Tuning a minibinder against a Comamonadaceae calpastatin

The starting design was an 80-residue helical minibinder, modelled against the side of a Comamonadaceae protein annotated as calpastatin. Every structure and outcome here was computed, and none was checked by experiment.

Target sequence: MTPAGLERFVEAQATVIDTAMEELRAGRKETHWMWFVFPQLYGLGRSRKAQKYGIVDLHEARLYLEHPLLGHRLHECFRLVLQHPDRRADDIFGTVDAMKFRSCATLFDRASATPNSVFHSALKHFYGGKADLETVRLL

Starting binder: LNGVTPDFVREYIAELRALRAQGENAEMYQEQEKVLEDLVAALEAGEEPDEDKLQDRWAKAADKYGGTDAALRIYRKVFN

Predicted complex (target, then binder):
């Protein structure tokens, strides 16, 4: 599947982003939005959704961060997760989606221009500062 | 599921069976075996597997029993 540029994320988020942020603010993901709210690098997965919403490389990740809507939303979503310092990522997202959160944090930390990005903070807090090695390998 | 064949999936079923035989987390691995067995059945029947349902069943088993690194690696290879 050839990605349709960043518009695919704008379209997917349009009806669910407020619900996603409410769930993150509460510290518990309850509905299905992980693939396009916390995108991961293309090539990590085999499913149609992993392919459709995969970020193809660091250049697309930087464009995502520079996008006036998507970049703001991603930063805000990470900020909301970090409001739960007493919870494990598994308790917020479930075991499988916590793995996707780590992959997302790894990708966007690498794409970020700042050395202490919100993505780096999430890796430090929830994963002991350890990046997702499969993401690093494919970058 | 790009590049996923019955024989590819069967290798991971064998891995889950070996993990289950070790005793720890056996109920989780048994449920995840059933997910992969249903995937093989769909592929061999020439049917399109319901990726969302199979992944949800896998994730619910992981959440119910606490998950393992081995199960997550298998998930990443087959589904993610």

The binder covered two neighbouring patches. Both ends of its chain gathered around the target's loop at Arg46 and Ser47, while the binder's Glu48, Glu51 and Asp52 formed salt bridges with the target's Arg48 and Lys49 just beyond. The binder's third and fourth helices lay across a helical stretch of the target that includes Thr95, Val96 and Met99. Each candidate was made from the current lead, the best design up to that point, and compared with it.

The first candidate was Y75K, in the binder's fourth helix, where Tyr75 rested against the target's Val96 and Met99 and hydrogen-bonded to Lys100. Predicted affinity decreased sharply, and the swap was dropped. The model could not place the binder reliably, so the explanation is an inference: lysine offers no broad ring to cover the nonpolar patch, and it brings a positive charge close to that of Lys100.

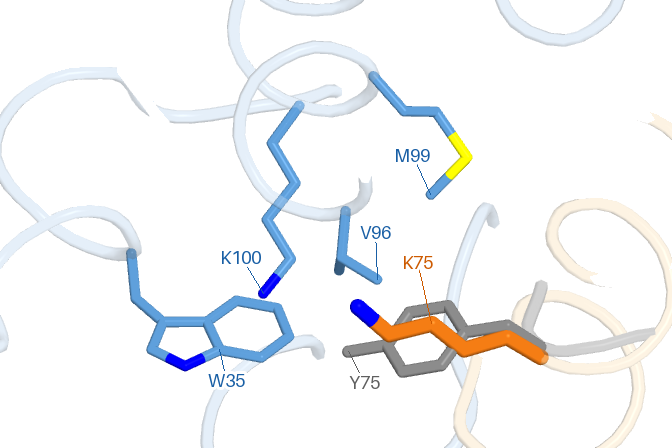
Y75K laid onto the earlier design's pose, with the old side chain in gray, the new one in orange and the target's Trp35, Val96, Met99 and Lys100 in blue. Only one of the repeated predictions is pictured each time, with dashes for its possible hydrogen bonds; some don't hold up in repeat predictions, and the text doesn't count them.

Next door, R76Y replaced an arginine that touched the target's Met99 and Glu134, hydrogen-bonded to Ser103 and formed a salt bridge with Asp132. This candidate was far less likely to bind, by the model, and was discarded. Again no dependable pose emerged. Tyrosine has neither the charge nor the flexibility of arginine, and this acidic corner of the target probably needs both.

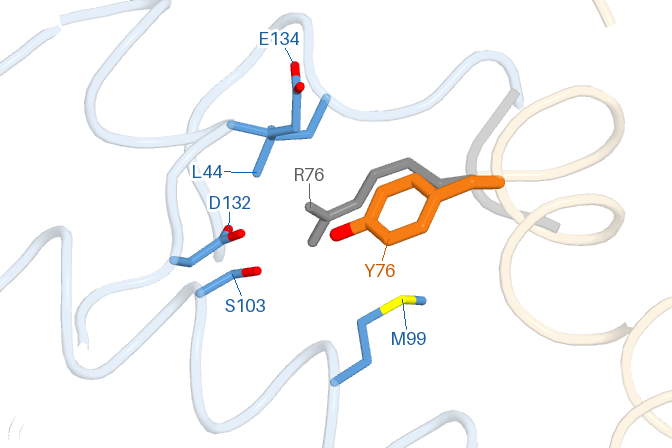
R76Y beside the target's Met99, Ser103, Asp132 and Glu134.

At the binder's N-terminus, L1F changed a leucine that lay against the target's Arg46 and Ser47. It underperformed in silico, so leucine stayed. Phe1 touched only Ser47, and the backbone hydrogen bonds at the binder's other end shifted, with Phe79 losing its bond to Arg46. In this design the ring may have unsettled the shared grip of the two chain ends.

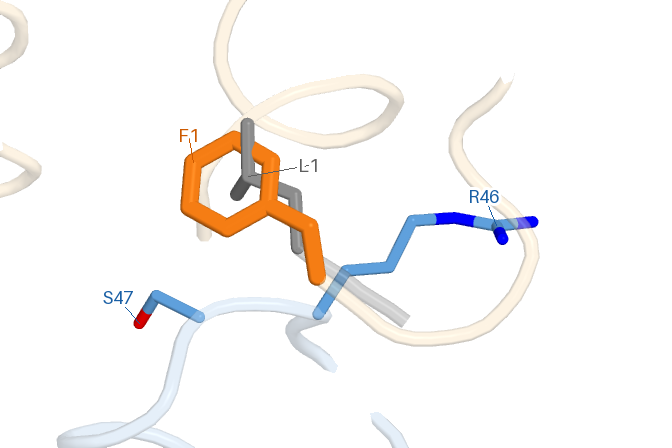
L1F with the target's Arg46 and Ser47.

N2M and L54I came together. Asn2, in the binder's opening loop, held the target's Arg46 through backbone hydrogen bonds, while Leu54, in the third helix, had no lasting contact with the target. The pair was predicted to boost binding and became the current lead. Met2 kept the backbone bonds and also reached the target's Gln51. That added contact or a subtle change in the helix could have helped, but neither swap can take the credit alone.

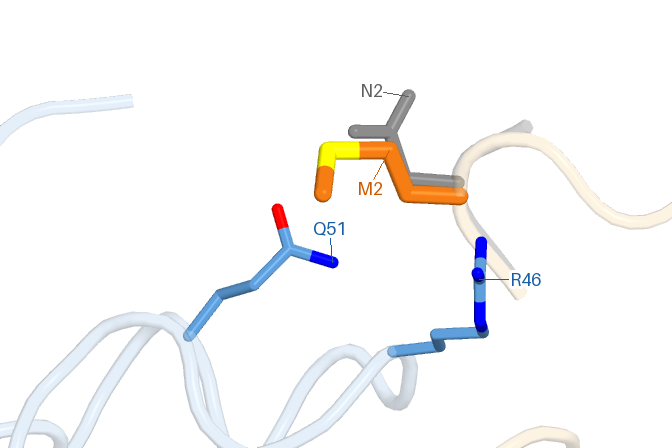
N2M with the target's Arg46 and Gln51.

N80F altered the binder's C-terminal residue, which hydrogen-bonded to the target's Gln40, touched Gly45 and made backbone bonds with Arg46 and Ser47. Predicted affinity fell steeply, and Asn80 was retained. The phenylalanine touched Trp35, Gln40, Leu44, Met99 and Lys100, but the hydrogen bonds to Gln40 and Ser47 were gone, as was the contact between the binder's Tyr75 and Lys100. Wider contact apparently could not replace the fit of a small polar residue.

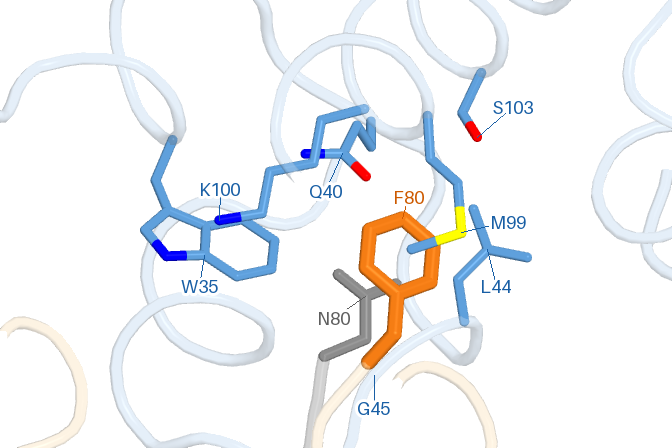
N80F among the target's Trp35, Gln40, Leu44, Gly45, Met99 and Lys100.

G66A added a methyl group in the loop between the binder's third and fourth helices, where Gly66 only grazed the target's Thr95. The swap was predicted to diminish binding and was not kept. Ala66 stayed just as peripheral, and the binder's Tyr75 no longer leaned on Lys100. These contacts explain little, though the turn may need a backbone shape that glycine adopts more easily.

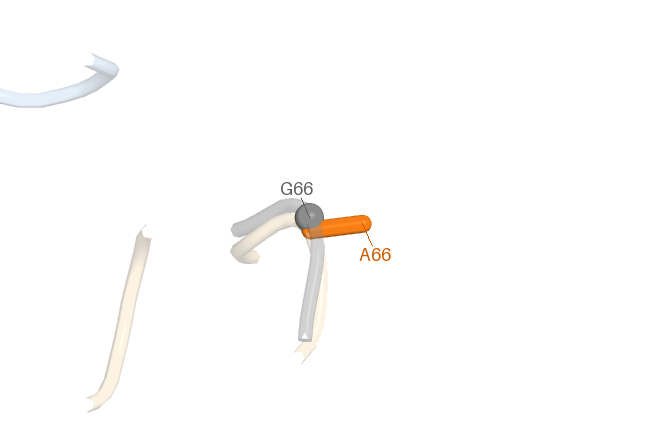
G66A, with no target residue near enough to appear.

F79L came at the end of the binder's fourth helix, where Phe79 made backbone hydrogen bonds with the target's Arg46 and Ser47. It outperformed the current lead in silico by a wide margin and took its place. Leu79 itself hardly met the target, and the binder's Tyr75 lost touch with Lys100. However, the binder's Gln55 gained a hydrogen bond to Ser47, and Asn80 gained one to the backbone of Leu44. The smaller side chain may have let its neighbours settle better against the target loop.

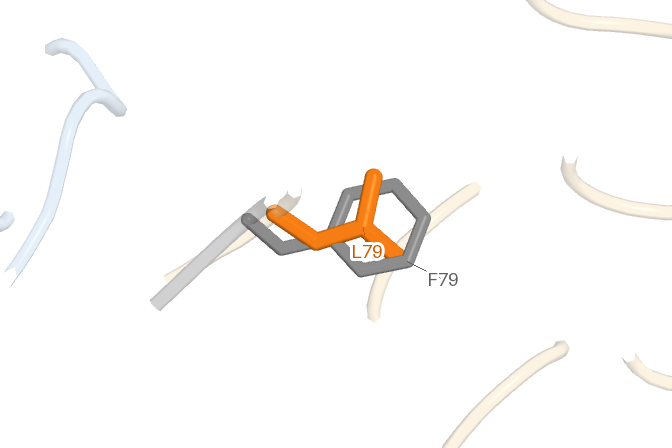
F79L, with no target residue close enough to be shown.

With Met2, Ile54 and Leu79 in place, the next candidate combined I54L and A62L in the third helix. Ile54 made no regular target contact, and Ala62 sat against the target's Thr95. Predicted affinity was essentially unchanged, and the current lead stayed. Leu54 remained out of contact, Leu62 still met Thr95, and the binder's Asn80 lost its bond to Leu44. Both positions seemed to have some latitude.

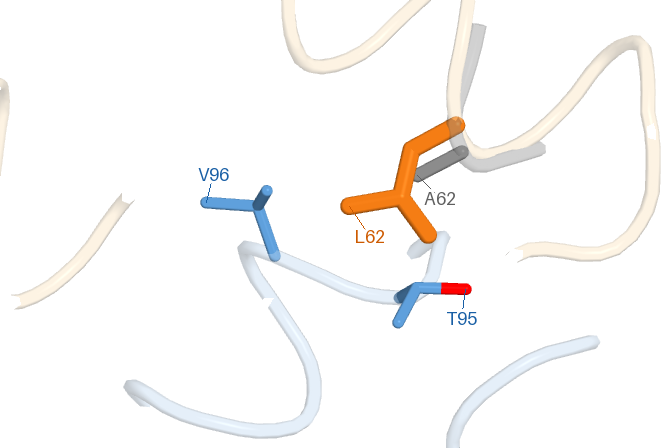
A62L near the target's Thr95 and Val96.

F8Y and L72P were then paired. Phe8, in the binder's first helix, lay against the target's Arg46, and Leu72, in the fourth, covered Thr95, Val96 and Met99. The candidate was less likely to bind, by the model, and was set aside. Tyr8 added a hydrogen bond to Arg46, but Pro72 only skimmed Met99. The binder's Tyr75 regained Lys100, while the bonds from Gln55 to Ser47 and Asn80 to Leu44 disappeared. Proline is the natural suspect, since it gives up nonpolar coverage and can strain a helix, but the swaps were not tested separately.

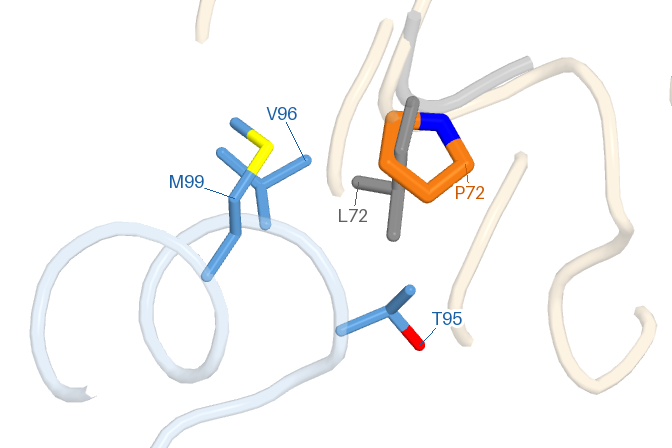
L72P facing the target's Thr95, Val96 and Met99.

Another pair was E48Q and L79M. Glu48, in a binder loop, formed a salt bridge with the target's Arg48, while Leu79 only brushed Ser47. Together they underperformed badly in silico, and neither was carried forward. Gln48 kept just a faint contact with Arg48, and Met79 made a backbone bond with Ser47. Losing the charge pair is a plausible cause, although methionine may also have undone the fit that leucine allowed.

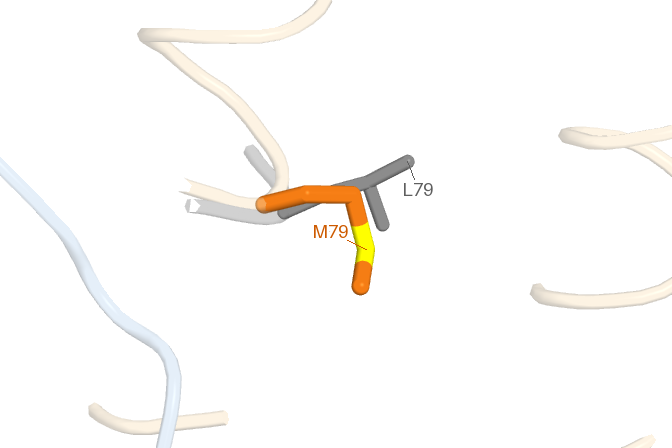
L79M, with no target residue within drawing range.

M2S was tried with D56E. Met2 bonded to the target's Arg46 through its backbone and touched Gln51, and Asp56, in the third helix, lay at the fringe of the target's His32. Predicted affinity held about level, so the current lead remained. Ser2 kept the backbone bonds without reaching Gln51, and Glu56 was as marginal as the aspartate had been.

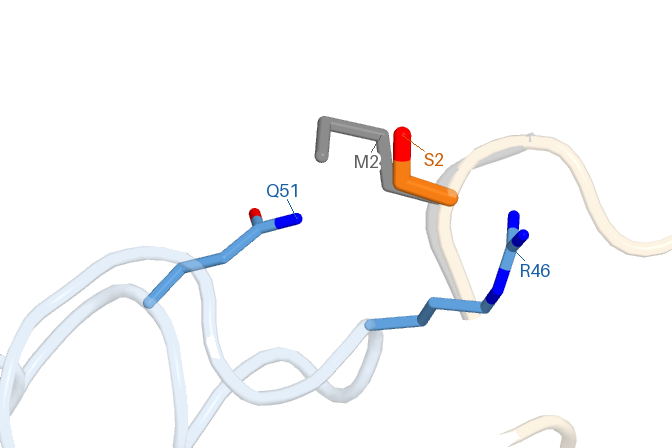
M2S alongside the target's Arg46 and Gln51.

L1F returned in the newer background, again replacing a leucine that touched the target's Arg46 and Ser47. This time it performed on a par with the current lead in silico and was not adopted. Phe1 kept both contacts. Its earlier cost therefore seems to have depended on its surroundings, perhaps on the residues at binder positions 2 and 79.

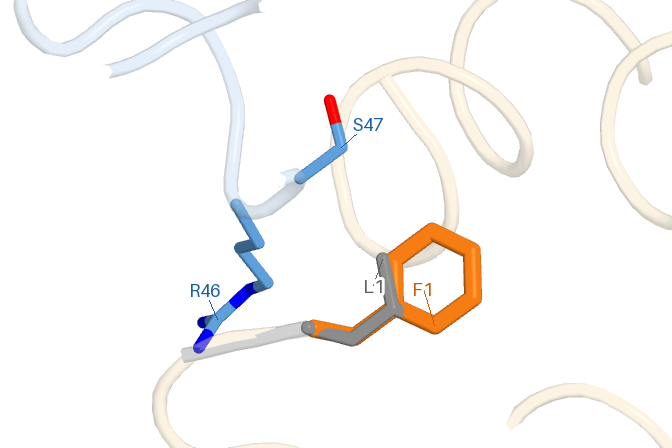
L1F next to the target's Arg46 and Ser47.

A62L was then tested alone, at the alanine facing the target's Thr95. It was about as likely to bind, by the model, and alanine stayed. Leu62 reached no new partner, and the binder's Asn80 again lost its bond to Leu44. Since the result matched the earlier pairing with I54L, leucine and isoleucine at position 54 looked roughly interchangeable.

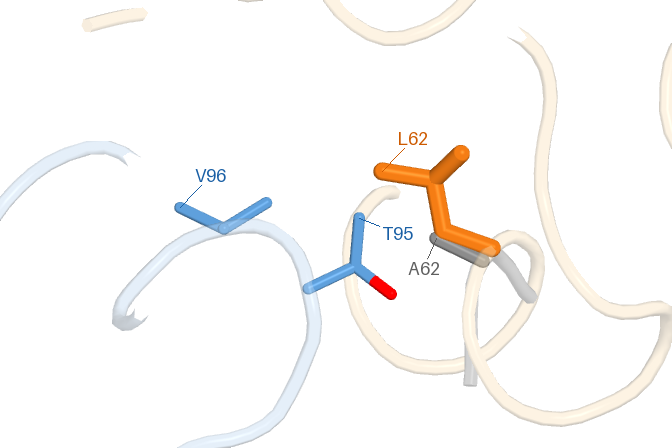
A62L with the target's Thr95 and Val96.

Another candidate joined M2S to A14E, changing the methionine beside the target's Arg46 and Gln51 and a first-helix alanine that lay off the interface. The pair was predicted to leave binding much as it was, and was not kept. Ser2 preserved the bonds to Arg46, and Glu14 found no target partner, which probably explains why its charge mattered little.

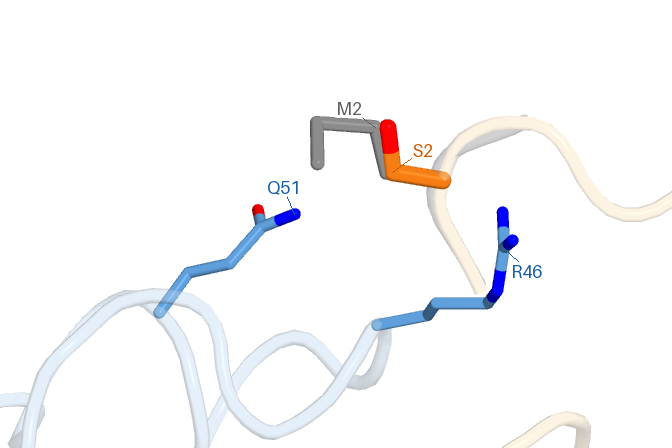
M2S near the target's Arg46 and Gln51.

M2S by itself removed the side chain that touched the target's Gln51. Predicted affinity scarcely moved, and Met2 stayed. The backbone bonds to Arg46 survived, as they had with every residue tried here. The Gln51 contact thus looked dispensable, leaving the earlier gain from N2M and L54I without a clear explanation.

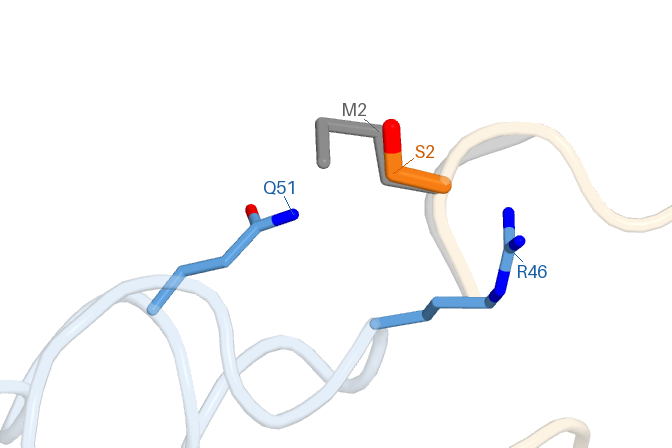
M2S shown with the target's Arg46 and Gln51.

E51W replaced a glutamate in the binder's third helix that nestled against the target's Ser47 and Arg48 and hydrogen-bonded to the Arg48 backbone. It was predicted to diminish binding severely and was rejected. Trp51 found no stable contact, the binder's Leu1 came away from Arg46 and Ser47, and Met2 lost a backbone bond to Arg46. The bulky ring probably could neither replace the glutamate's hydrogen bond nor fit without displacing the N-terminus.

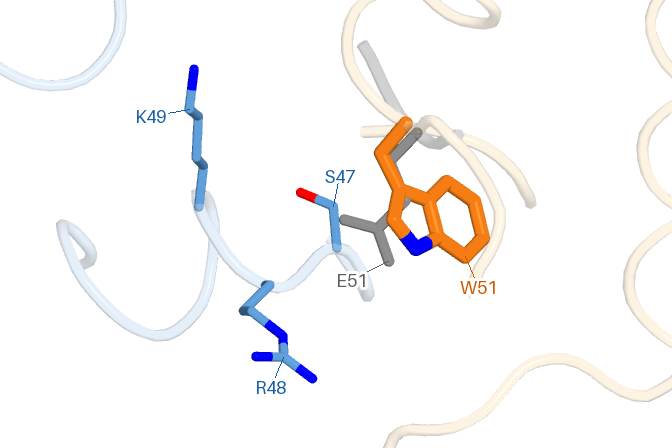
E51W by the target's Ser47, Arg48 and Lys49.

The best design overall carried N2M, L54I and F79L. It far outperformed the start in silico, and its interface was predicted with confidence.

Final binder: LMGVTPDFVREYIAELRALRAQGENAEMYQEQEKVLEDLVAALEAGEEPDEDKIQDRWAKAADKYGGTDAALRIYRKVLN

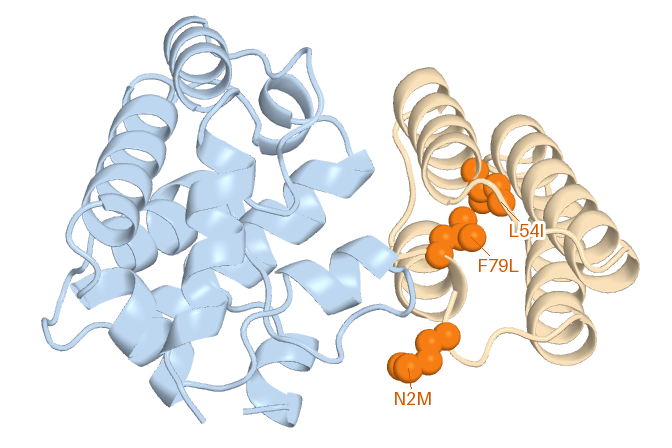
The whole final complex, with the target in pale blue, the binder in pale orange and the side chains that differ from the start as orange spheres.

Against this target, the predictions favor a binder that holds the loop from Leu44 to Ser47 with both chain ends, largely through backbone hydrogen bonds. That grip worked best with a small polar Asn80 and with leucine rather than phenylalanine at binder position 79. Beside the target's Arg48, they favor glutamate at binder position 51 and probably at 48. On the second patch, they favor an aromatic Tyr75, and probably a nonpolar Leu72, over the target's Val96 and Met99, with a positive Arg76 reaching Asp132 and Ser103. The binder's Asp52 and Asp63 also held the target's Lys49 and Thr95, but were never varied.

Binder positions 2, 14, 54, 56 and 62 tolerated the swaps tried, while the loop at 66 preferred glycine to alanine. The changes to avoid, by the model, are large rings at 51 or 80, lysine at 75, tyrosine in place of Arg76 and, less certainly, proline at 72.